User: How does a small helical protein grip a surface where greasy patches alternate with charged side chains? The target is a GGDEF domain-containing protein from Alphaproteobacteria, possibly just one domain of it.

Target: MPRGAAQRQLKAALHALDRVERSWGQLGQMLIEDNRDITATLRDIVAGLETEGTRAPEPVLSALNDIPDEGSGNSQSDDFFASLMNVNEHLQALLLVVDPWLRDLARQRPETGQYLDDLSHLYRRMVARELTATAGDEFTAEELARVMRDAQTRMRRD

Starting minibinder: MDKLEVVKNLLAEALEYIKESLKKEVELLENSDDDDADRKVLKIRAKKWKYFKKVYKEIIEKLQ

Predicted complex (target, then binder):
């Protein structure tokens, strides 16, 4: 059966659940931004360490080369949302490998601590995007503003 | 039972779990005297979204 029909029925269900309709539309955008941000952050960290003489573990390098295709051009679409989730799952599994590696590296070579900081700020951006996509009117404006401010400290270049 | 109603219930339940889990993530980030808070957030997120992906696949299957 065409997956496009299932997607249309899912959207109809979301309309019947007023509070979640907005969140669903925003989950797709969250995944797009997440996948882009995680990938770029990890590639920048790996490249920076390489120029300083530290090669990332082979599983990390391989995973960054083998990021699953999200799909483009959806005129005869496979399920684009599922593809975004597959990529996101791949990237989050990679973060679970990279995080302990960078912690160990920073203990051995404190000058590499900046990369661990970059990762920490990435996680805050990830949480902020999720808050935007799912919290809607269930979190106070103050709670959302705090998380968004924390995330924005790392969006500045320099 | 109506397929649409079953899907609505599955989705609402999954999104509620995501929101509850997110509150834990925010708490960890705001009150982090814990050196391991960032890693705990990462583990919570990974588990949560893996669960959601599984529920999403079930929803799509029911709509076929």
């Amino acid at each position: 059966m065409p997956r496009g029909a299932a997607q249309r029925q899912l959207k109809a269900a979301l309309h019947a659940l007023d509070r979640v309709e907005r969140s669903w539309g925003q989950l797709g955008q969250m995944l797009i931004e997440d996948n882009r941000d995680i990938t770029a952050t990890l590639r920048d960290i790996v490249a920076g360490l390489e120029t300083e003489g530290t090669r990332a573990p082979e599983p990390v390098l391989s995973a960054l080369n083998d990021i699953p295709d999200e799909g483009s051009g959806n005129s005869q679409s496979d399920d684009f949302f599922a593809s975004l989730m597959n990529v996101n799952e791949h990237l989050q599994a990679l973060l679970l490998v990279v995080d302990p590696w960078l912690r160990d590296l920073a203990r051995q070579r404190p000058e590499t601590g900046q990369y661990l900081d970059d990762l920490s700020h990435l996680y805050r951006r990830m949480v902020a995007r999720e808050l935007t996509a799912t919290a809607g009117d269930e979190f106070t404006a103050e709670e959302l503003a705090r998380v968004m401010r924390d995330a924005q400290t790392r969006m500045r270049r320099d | 039972m109506d397929k649409l109603e079953v899907v609505k219930n599955l989705l609402a339940e999954a999104l509620e779990y995501i929101k509850e889990s997110l509150k834990k993530e925010v708490e960890l980030l705001e009150n982090s005297d814990d050196d391991d808070a960032d890693r705990k957030v990462l583990k919570i997120r990974a588990k949560k979204w893996k669960y959601f992906k599984k529920v999403y696949k079930e929803i799509i299957e029911k709509l076929q």

Advisor: It has to cover the hydrophobic patches while finding partners for the charges it buries. This binder lays two helices against a largely helical site. All effects on binding are estimated from computed structures, and none has been tested experimentally.

User: In each step, the changed residues are the binder's and their contact partners are the target's. What does R39I do?

Advisor: Arg39, in helix 2, rests against target Pro100. The change is predicted to be neutral, so the start remains the running best. Isoleucine touches target Asp99 instead, suggesting that arginine contributes little here.

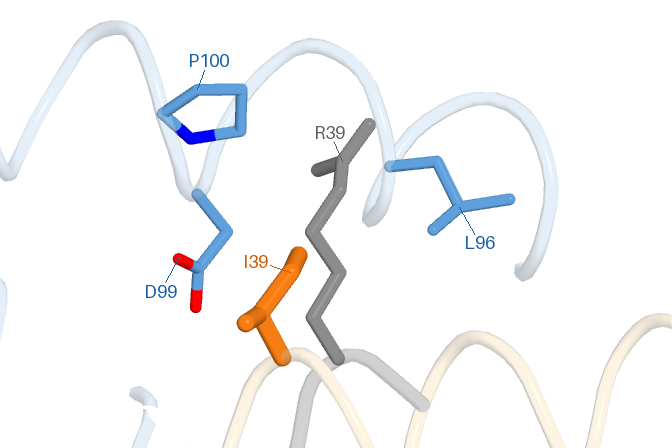
R39I near target Leu96, Asp99 and Pro100, with the old side chain gray, the new one orange and target residues blue. The close-ups each come from a single predicted structure, whose polar contacts are dashed; the text counts only contacts that most of the models share.

User: What about E25I/K48R/L63W?

Advisor: Glu25 in helix 1 lies near the like-charged target Glu130, with which Lys48 in helix 2 forms a salt bridge. Leu63 has no steady partner. The set is predicted to diminish binding sharply. Ile25 meets target Val127, Arg48 keeps the bridge, and Trp63 reaches target Gln9, Leu10 and Ala13. These contacts don't explain the loss.

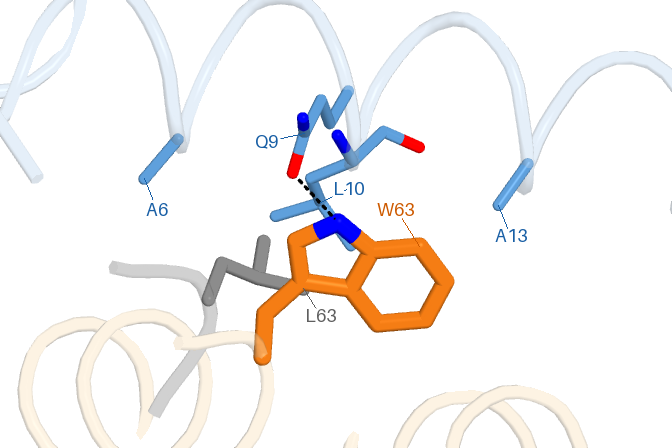
L63W beside target Gln9, Leu10 and Ala13.

User: And K19Y/E30R/L42H?

Advisor: In helix 1, Lys19 touches target Thr134 and pairs with Glu138, while Glu30 pairs with target Arg146. In helix 2, Leu42 nestles among target Leu95, Leu96, Asp99 and Tyr123. This is predicted to be severely damaging, and no reliable bound arrangement emerges. Polar histidine in a greasy patch or repulsion between arginines could contribute.

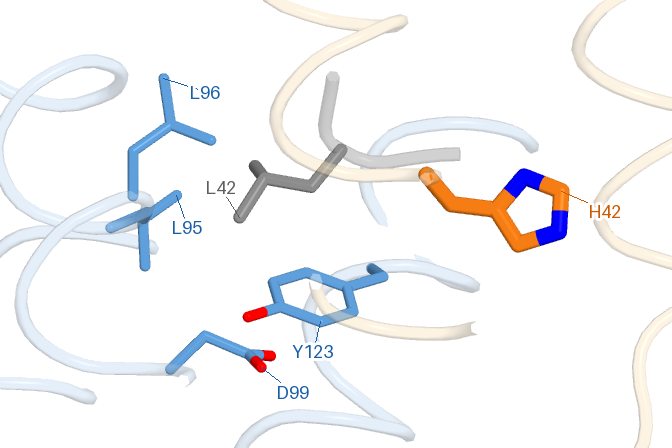
L42H laid onto the earlier pose, with target Leu95, Leu96, Asp99 and Tyr123.

User: How does K8F/R45W/Y56S fare?

Advisor: Lys8 in helix 1 touches target Leu17. In helix 2, Arg45 bridges target Asp34 and Glu130 and touches Met126; Tyr56 sits among target Trp24, Phe81, Ala82 and Met85, hydrogen-bonding to Asp79. The modelled interface deteriorates greatly. Phe8 adds target Leu144, but Trp45 keeps only Met126 and Ser56 only Trp24. Lost salt bridges and aromatic packing are plausible causes.

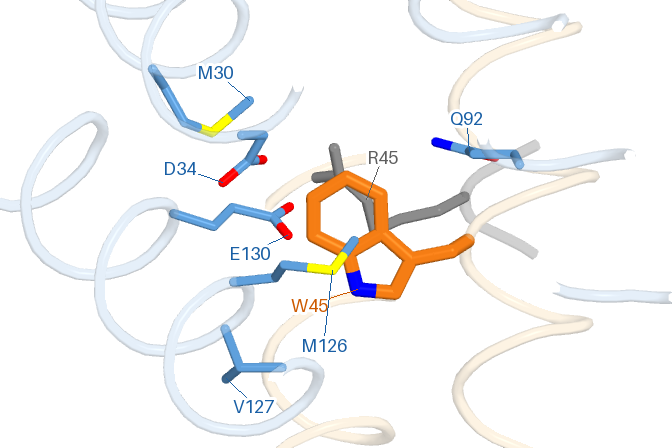
R45W with target Asp34, Met126 and Glu130.

User: What happens with E25R/L29Q/D38L?

Advisor: Glu25 neighbors target Glu130, and Leu29 in helix 1 covers target Arg124 and Val127. Asp38 in helix 2 hydrogen-bonds to target Ser120, touches Tyr123 and pairs with Arg124. The variant is predicted to bind far worse. The binder shifts: Arg25 reaches target Asn88 and Glu89, Gln29 has no steady partner, and Leu38 meets target Leu95, Leu96 and Tyr123. The original residues may help hold the helices in register.

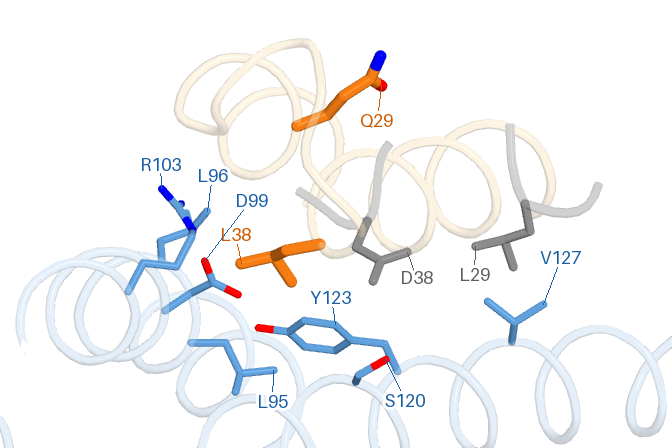
D38L and L29Q with target Leu95, Leu96, Ser120, Tyr123 and Val127.

User: And E30A/L42A/F52A?

Advisor: Glu30 pairs with target Arg146, Leu42 occupies the patch around target Tyr123, and Phe52 in helix 2 contacts target Trp24, Leu27, Phe81 and Met85. The combination is predicted to be strongly deleterious. The binder cannot be placed reliably, perhaps because too much surface disappears at once. No single change can be blamed.

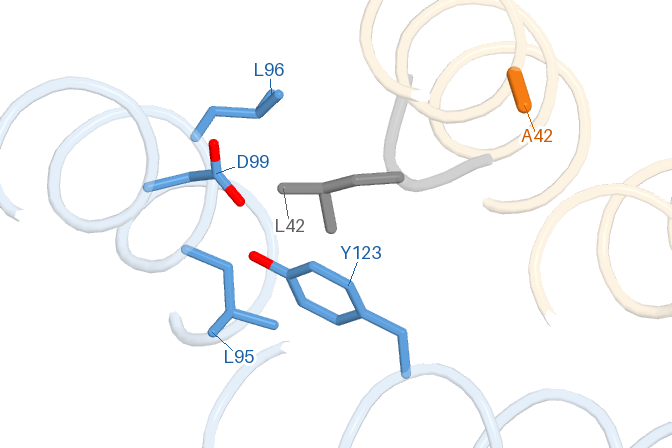
L42A laid onto the earlier pose, with target Leu95, Leu96, Asp99 and Tyr123.

User: What does V26W/K50N/Y56S give?

Advisor: Val26 in helix 1 touches target Val147, Lys50 in helix 2 grazes target Glu89, and Tyr56 fills the patch around target Phe81. This design is predicted to bind much worse, with no dependable placement. Serine at 56 again accompanies a large loss, though bulky Trp26 could also interfere.

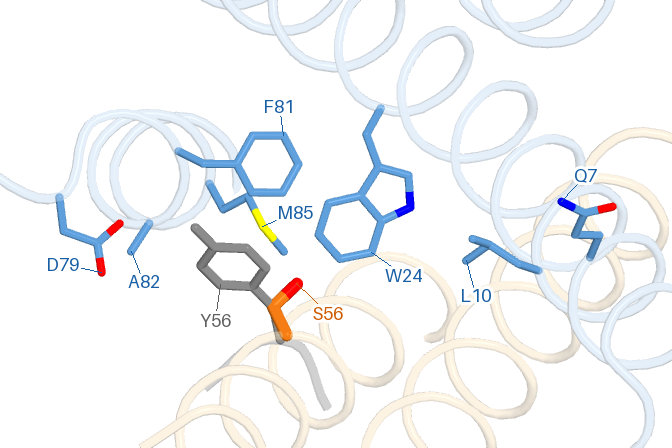
Y56S with target Trp24, Asp79, Phe81, Ala82 and Met85.

User: What about E30L alone?

Advisor: It replaces the glutamate paired with target Arg146. The change is predicted to boost binding and is carried into the running best. Leu30 only brushes target Asp150, while binder Arg45 gains contact with target Val127. Removing an acid near Asp150 may help, but the contacts offer no firm explanation.

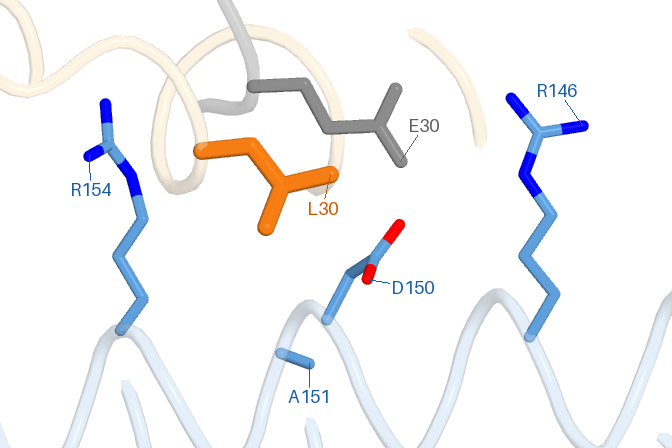
E30L among target Arg146, Asp150, Ala151 and Arg154.

User: And K19L on that background?

Advisor: Lys19 now only skims target Glu138 and Phe139. Leucine is predicted to be tolerated, without a gain, and isn't kept. It leans on target Thr134, apparently exchanging one modest contact for another.

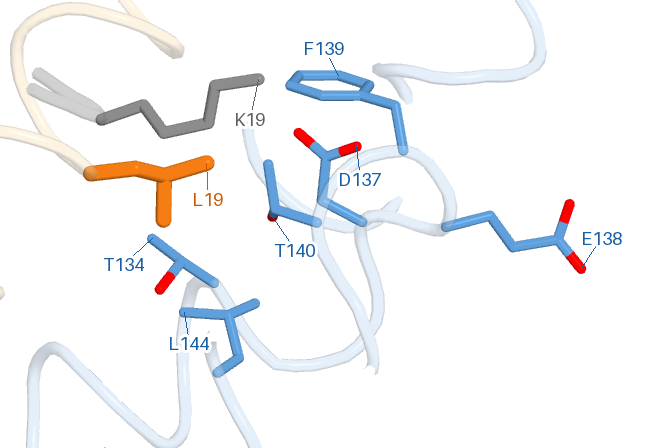
K19L near target Thr134, Glu138 and Phe139.

User: How about L11Q/L28V/K50L?

Advisor: In helix 1, Leu11 touches target Val20 and Leu28 has no steady partner; Lys50 grazes target Glu89. The modelled interface deteriorates. Gln11 still meets Val20, Val28 stays unengaged, and Leu50 lies against Glu89. The likely cost is mismatch, with an amide against hydrocarbon and hydrocarbon against an acid.

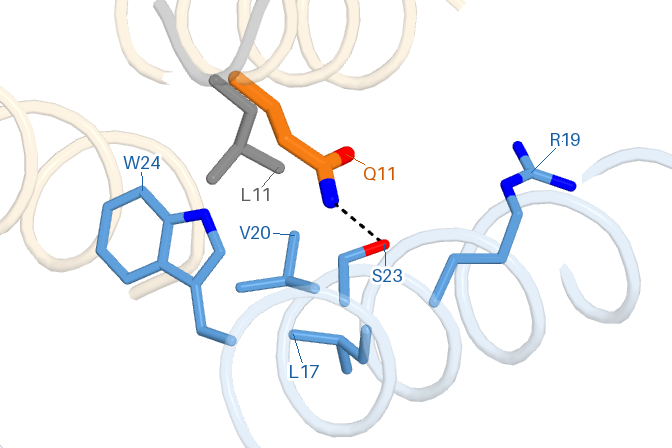
L11Q with target Leu17, Val20, Ser23 and Trp24.

User: What of L11Y/R39K/R45N?

Advisor: Leu11 touches target Val20, Arg39 abuts target Arg103, and Arg45 lies along target Met126 and Val127 while pairing with Glu130. Together the changes are predicted to diminish binding greatly. Tyr11 adds a hydrogen bond to target Ser23, Lys39 scarcely reaches Arg103, and Asn45 trades the old contacts for a hydrogen bond to target Gln92. Losing the long, positive Arg45 is the leading suspect, although it isn't isolated.

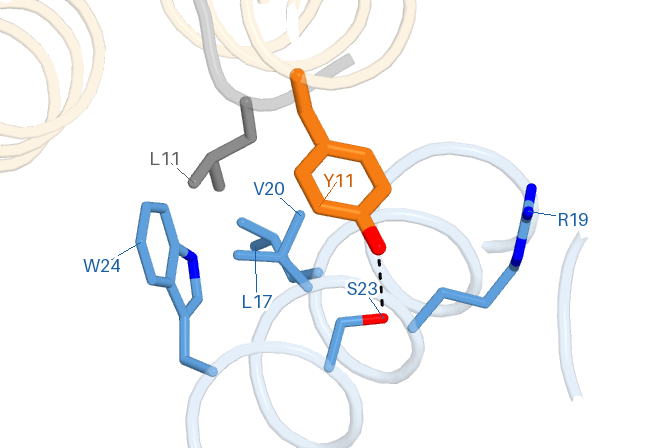
L11Y beside target Val20, Ser23 and Trp24.

User: And K8R/R39L/F52L?

Advisor: Lys8 touches target Leu17, Arg39 abuts target Arg103, and Phe52 contacts target Trp24, Leu27, Phe81 and Met85. This set is predicted to be advantageous and joins the running best. Arg8 keeps Leu17, Leu39 meets target Asp99, and Leu52 only brushes Trp24 and Met85. Binder Trp49 gains Met85 and binder Ile18 gains target Thr134. Relieved repulsion or room for neighbors to settle might explain it.

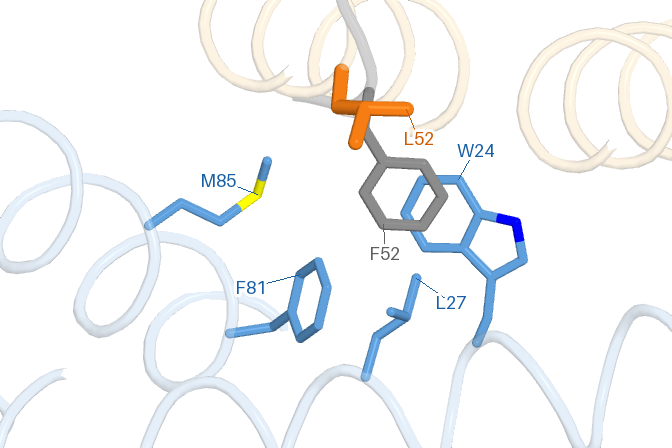
F52L with target Trp24, Leu27, Phe81 and Met85.

User: What does E27D do?

Advisor: Glu27 in helix 1 makes no lasting target contact. Shortening it is predicted to be neutral, and the running best stands. Aspartate is equally unengaged and carries the same charge, which probably accounts for that.

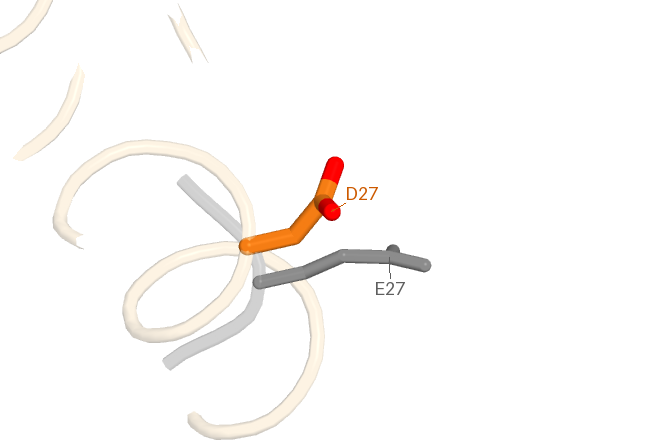
E27D, with no target residue close enough to draw.

User: And A12F?

Advisor: Ala12 in helix 1 grazes target Val20. The variant is predicted to bind about as well and isn't adopted. Phenylalanine merely skims target Arg19, so the ring seems to find no pocket.

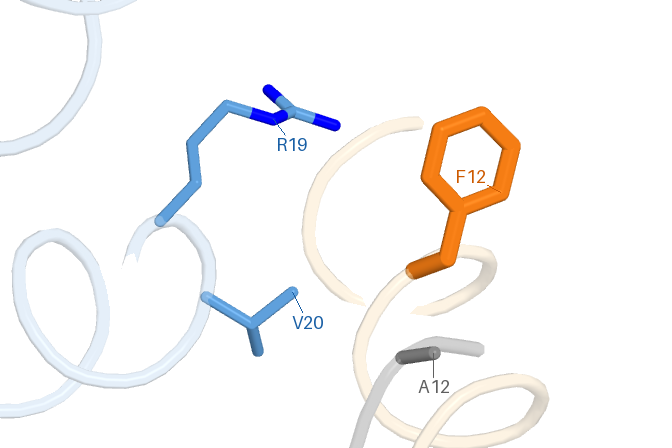
A12F near target Arg19 and Val20.

User: How does A12V/L29Y/K53H fare?

Advisor: Ala12 grazes target Val20, and Leu29 covers target Arg124 and Val127. Lys53 in helix 2 touches target Met85, hydrogen-bonds to Asn86 and pairs with Glu89. The set is predicted to be deleterious. Val12 adds nothing, Tyr29 loses Val127, and His53 replaces the salt bridge with a hydrogen bond. Either loss could matter.

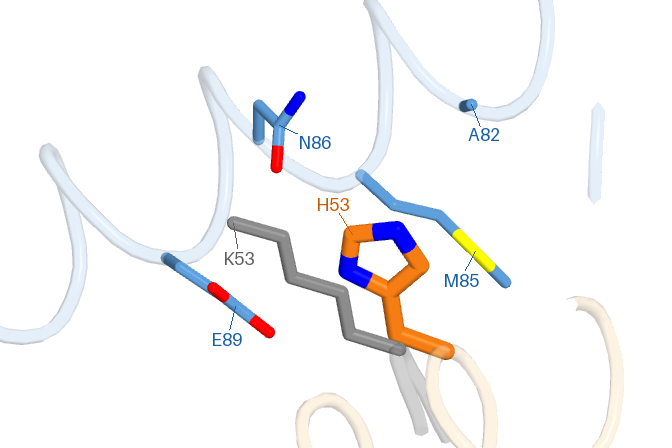
K53H with target Ala82, Met85, Asn86 and Glu89.

User: What about I18R/L39R/L42A?

Advisor: Ile18 in helix 1 touches target Glu130 and Thr134, Leu39 meets target Asp99, and Leu42 contacts target Leu95, Leu96 and Tyr123. The modelled interface improves, making this the running best. Arg18 reaches target Leu27, pairs with Glu130 and hydrogen-bonds to Thr134. Arg39 returns beside target Arg103, Ala42 keeps Tyr123, and binder Ala46 gains Leu96. Arg18's polar contacts plausibly help, and position 42 apparently needs little bulk in this setting.

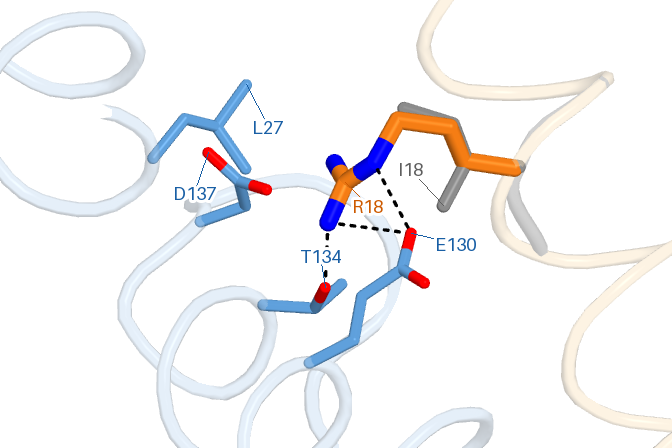
I18R, with the old binder laid onto the new pose, beside target Leu27, Glu130 and Thr134.

User: And N31V/D38E/Y56T?

Advisor: Asn31, in the loop, grazes target Arg154. Asp38 engages target Ser120, Tyr123 and Arg124, while Tyr56 fills the aromatic patch and bonds to target Asp79. The changes are predicted to diminish binding. Val31 has no steady partner and Glu38 preserves aspartate's contacts, but Thr56 retains only target Phe81. The missing tyrosine is the likeliest cause.

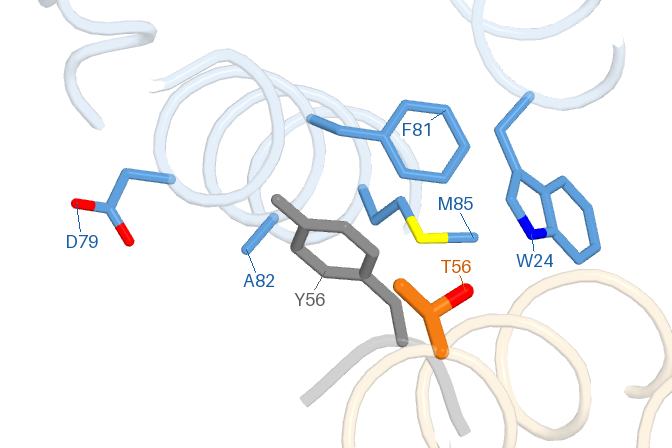
Y56T with target Trp24, Asp79, Phe81, Ala82 and Met85.

User: What does R18M do?

Advisor: Arg18 contacts target Leu27, Glu130 and Thr134. With methionine, the design is predicted to bind worse. Met18 keeps only Leu27, and binder Ala46 and Trp49 lose contact with target Gln92 and Glu130, respectively. This isolated change suggests that arginine's charged tip supplies something a long hydrophobic chain cannot.

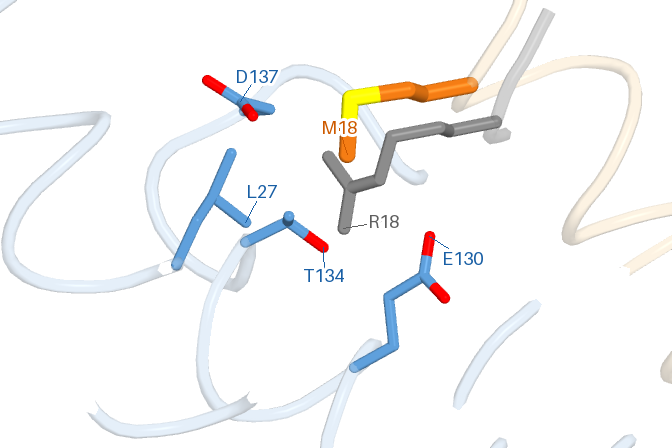
R18M beside target Leu27, Glu130 and Thr134.

User: And K19Q/D38M/R39N?

Advisor: Lys19 touches target Phe139, Asp38 bonds to target Ser120 and Arg124, and Arg39 lies by target Asp99 and Arg103. The set is predicted to be damaging. Gln19 skims target Asp137 and Phe139, and Asn39 forms a backbone hydrogen bond with Asp99. Met38 contacts target Leu119, Ser120 and Tyr123 but lacks the hydrogen bond and salt bridge, probably the main cost.

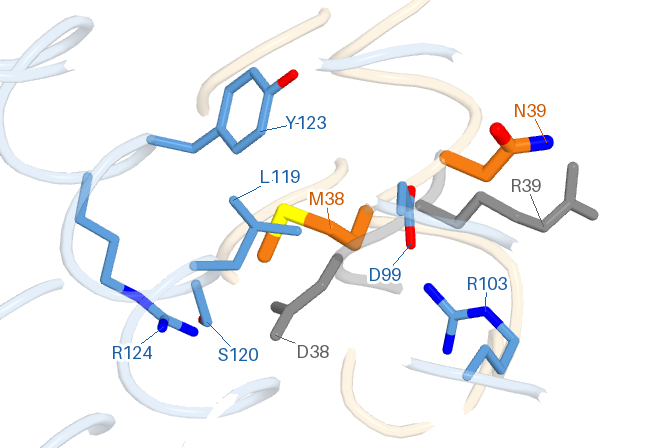
D38M and R39N with target Asp99, Arg103, Ser120, Tyr123 and Arg124.

User: Which design leads overall?

Advisor: The one from the I18R/L39R/L42A step, which is predicted to bind far better than the start, with a confidently modelled interface. It carries K8R/I18R/E30L/L42A/F52L, with position 39 back to arginine.

Final design: MDKLEVVRNLLAEALEYRKESLKKEVELLLNSDDDDADRKVAKIRAKKWKYLKKVYKEIIEKLQ

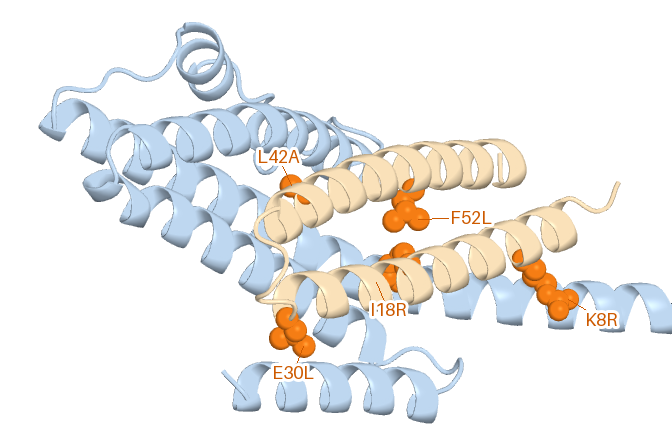
The final complex, with the target pale blue, the binder pale orange and side chains that differ from the start as orange spheres.

User: What does this target want from a binder?

Advisor: The predictions favor long, positive side chains around target Glu130, supplied by binder Arg18, Arg45 and Lys48. They also favor binder Lys53 opposite target Glu89, and an acid at binder position 38 for target Ser120 and Arg124. Of these, only Arg18 is supported by a single change.

For packing, they favor binder Tyr56, whose ring covers the patch around target Phe81 while it hydrogen-bonds to Asp79. Binder Trp49 spans target Leu27, Met30 and Met85, and the aliphatic binder residues Leu22, Val26 and Leu29 cover target Leu131, Val147 and Val127. Leucine is preferred to glutamate at binder position 30.

Binder positions 12, 19, 27 and 39 accept the single changes tried, and 42 and 52 can shrink in suitable combinations. The predictions disfavor sets that remove the charge at 18, 38, 45 or 53, put a small polar residue at 56, or trim several contact residues to alanine together.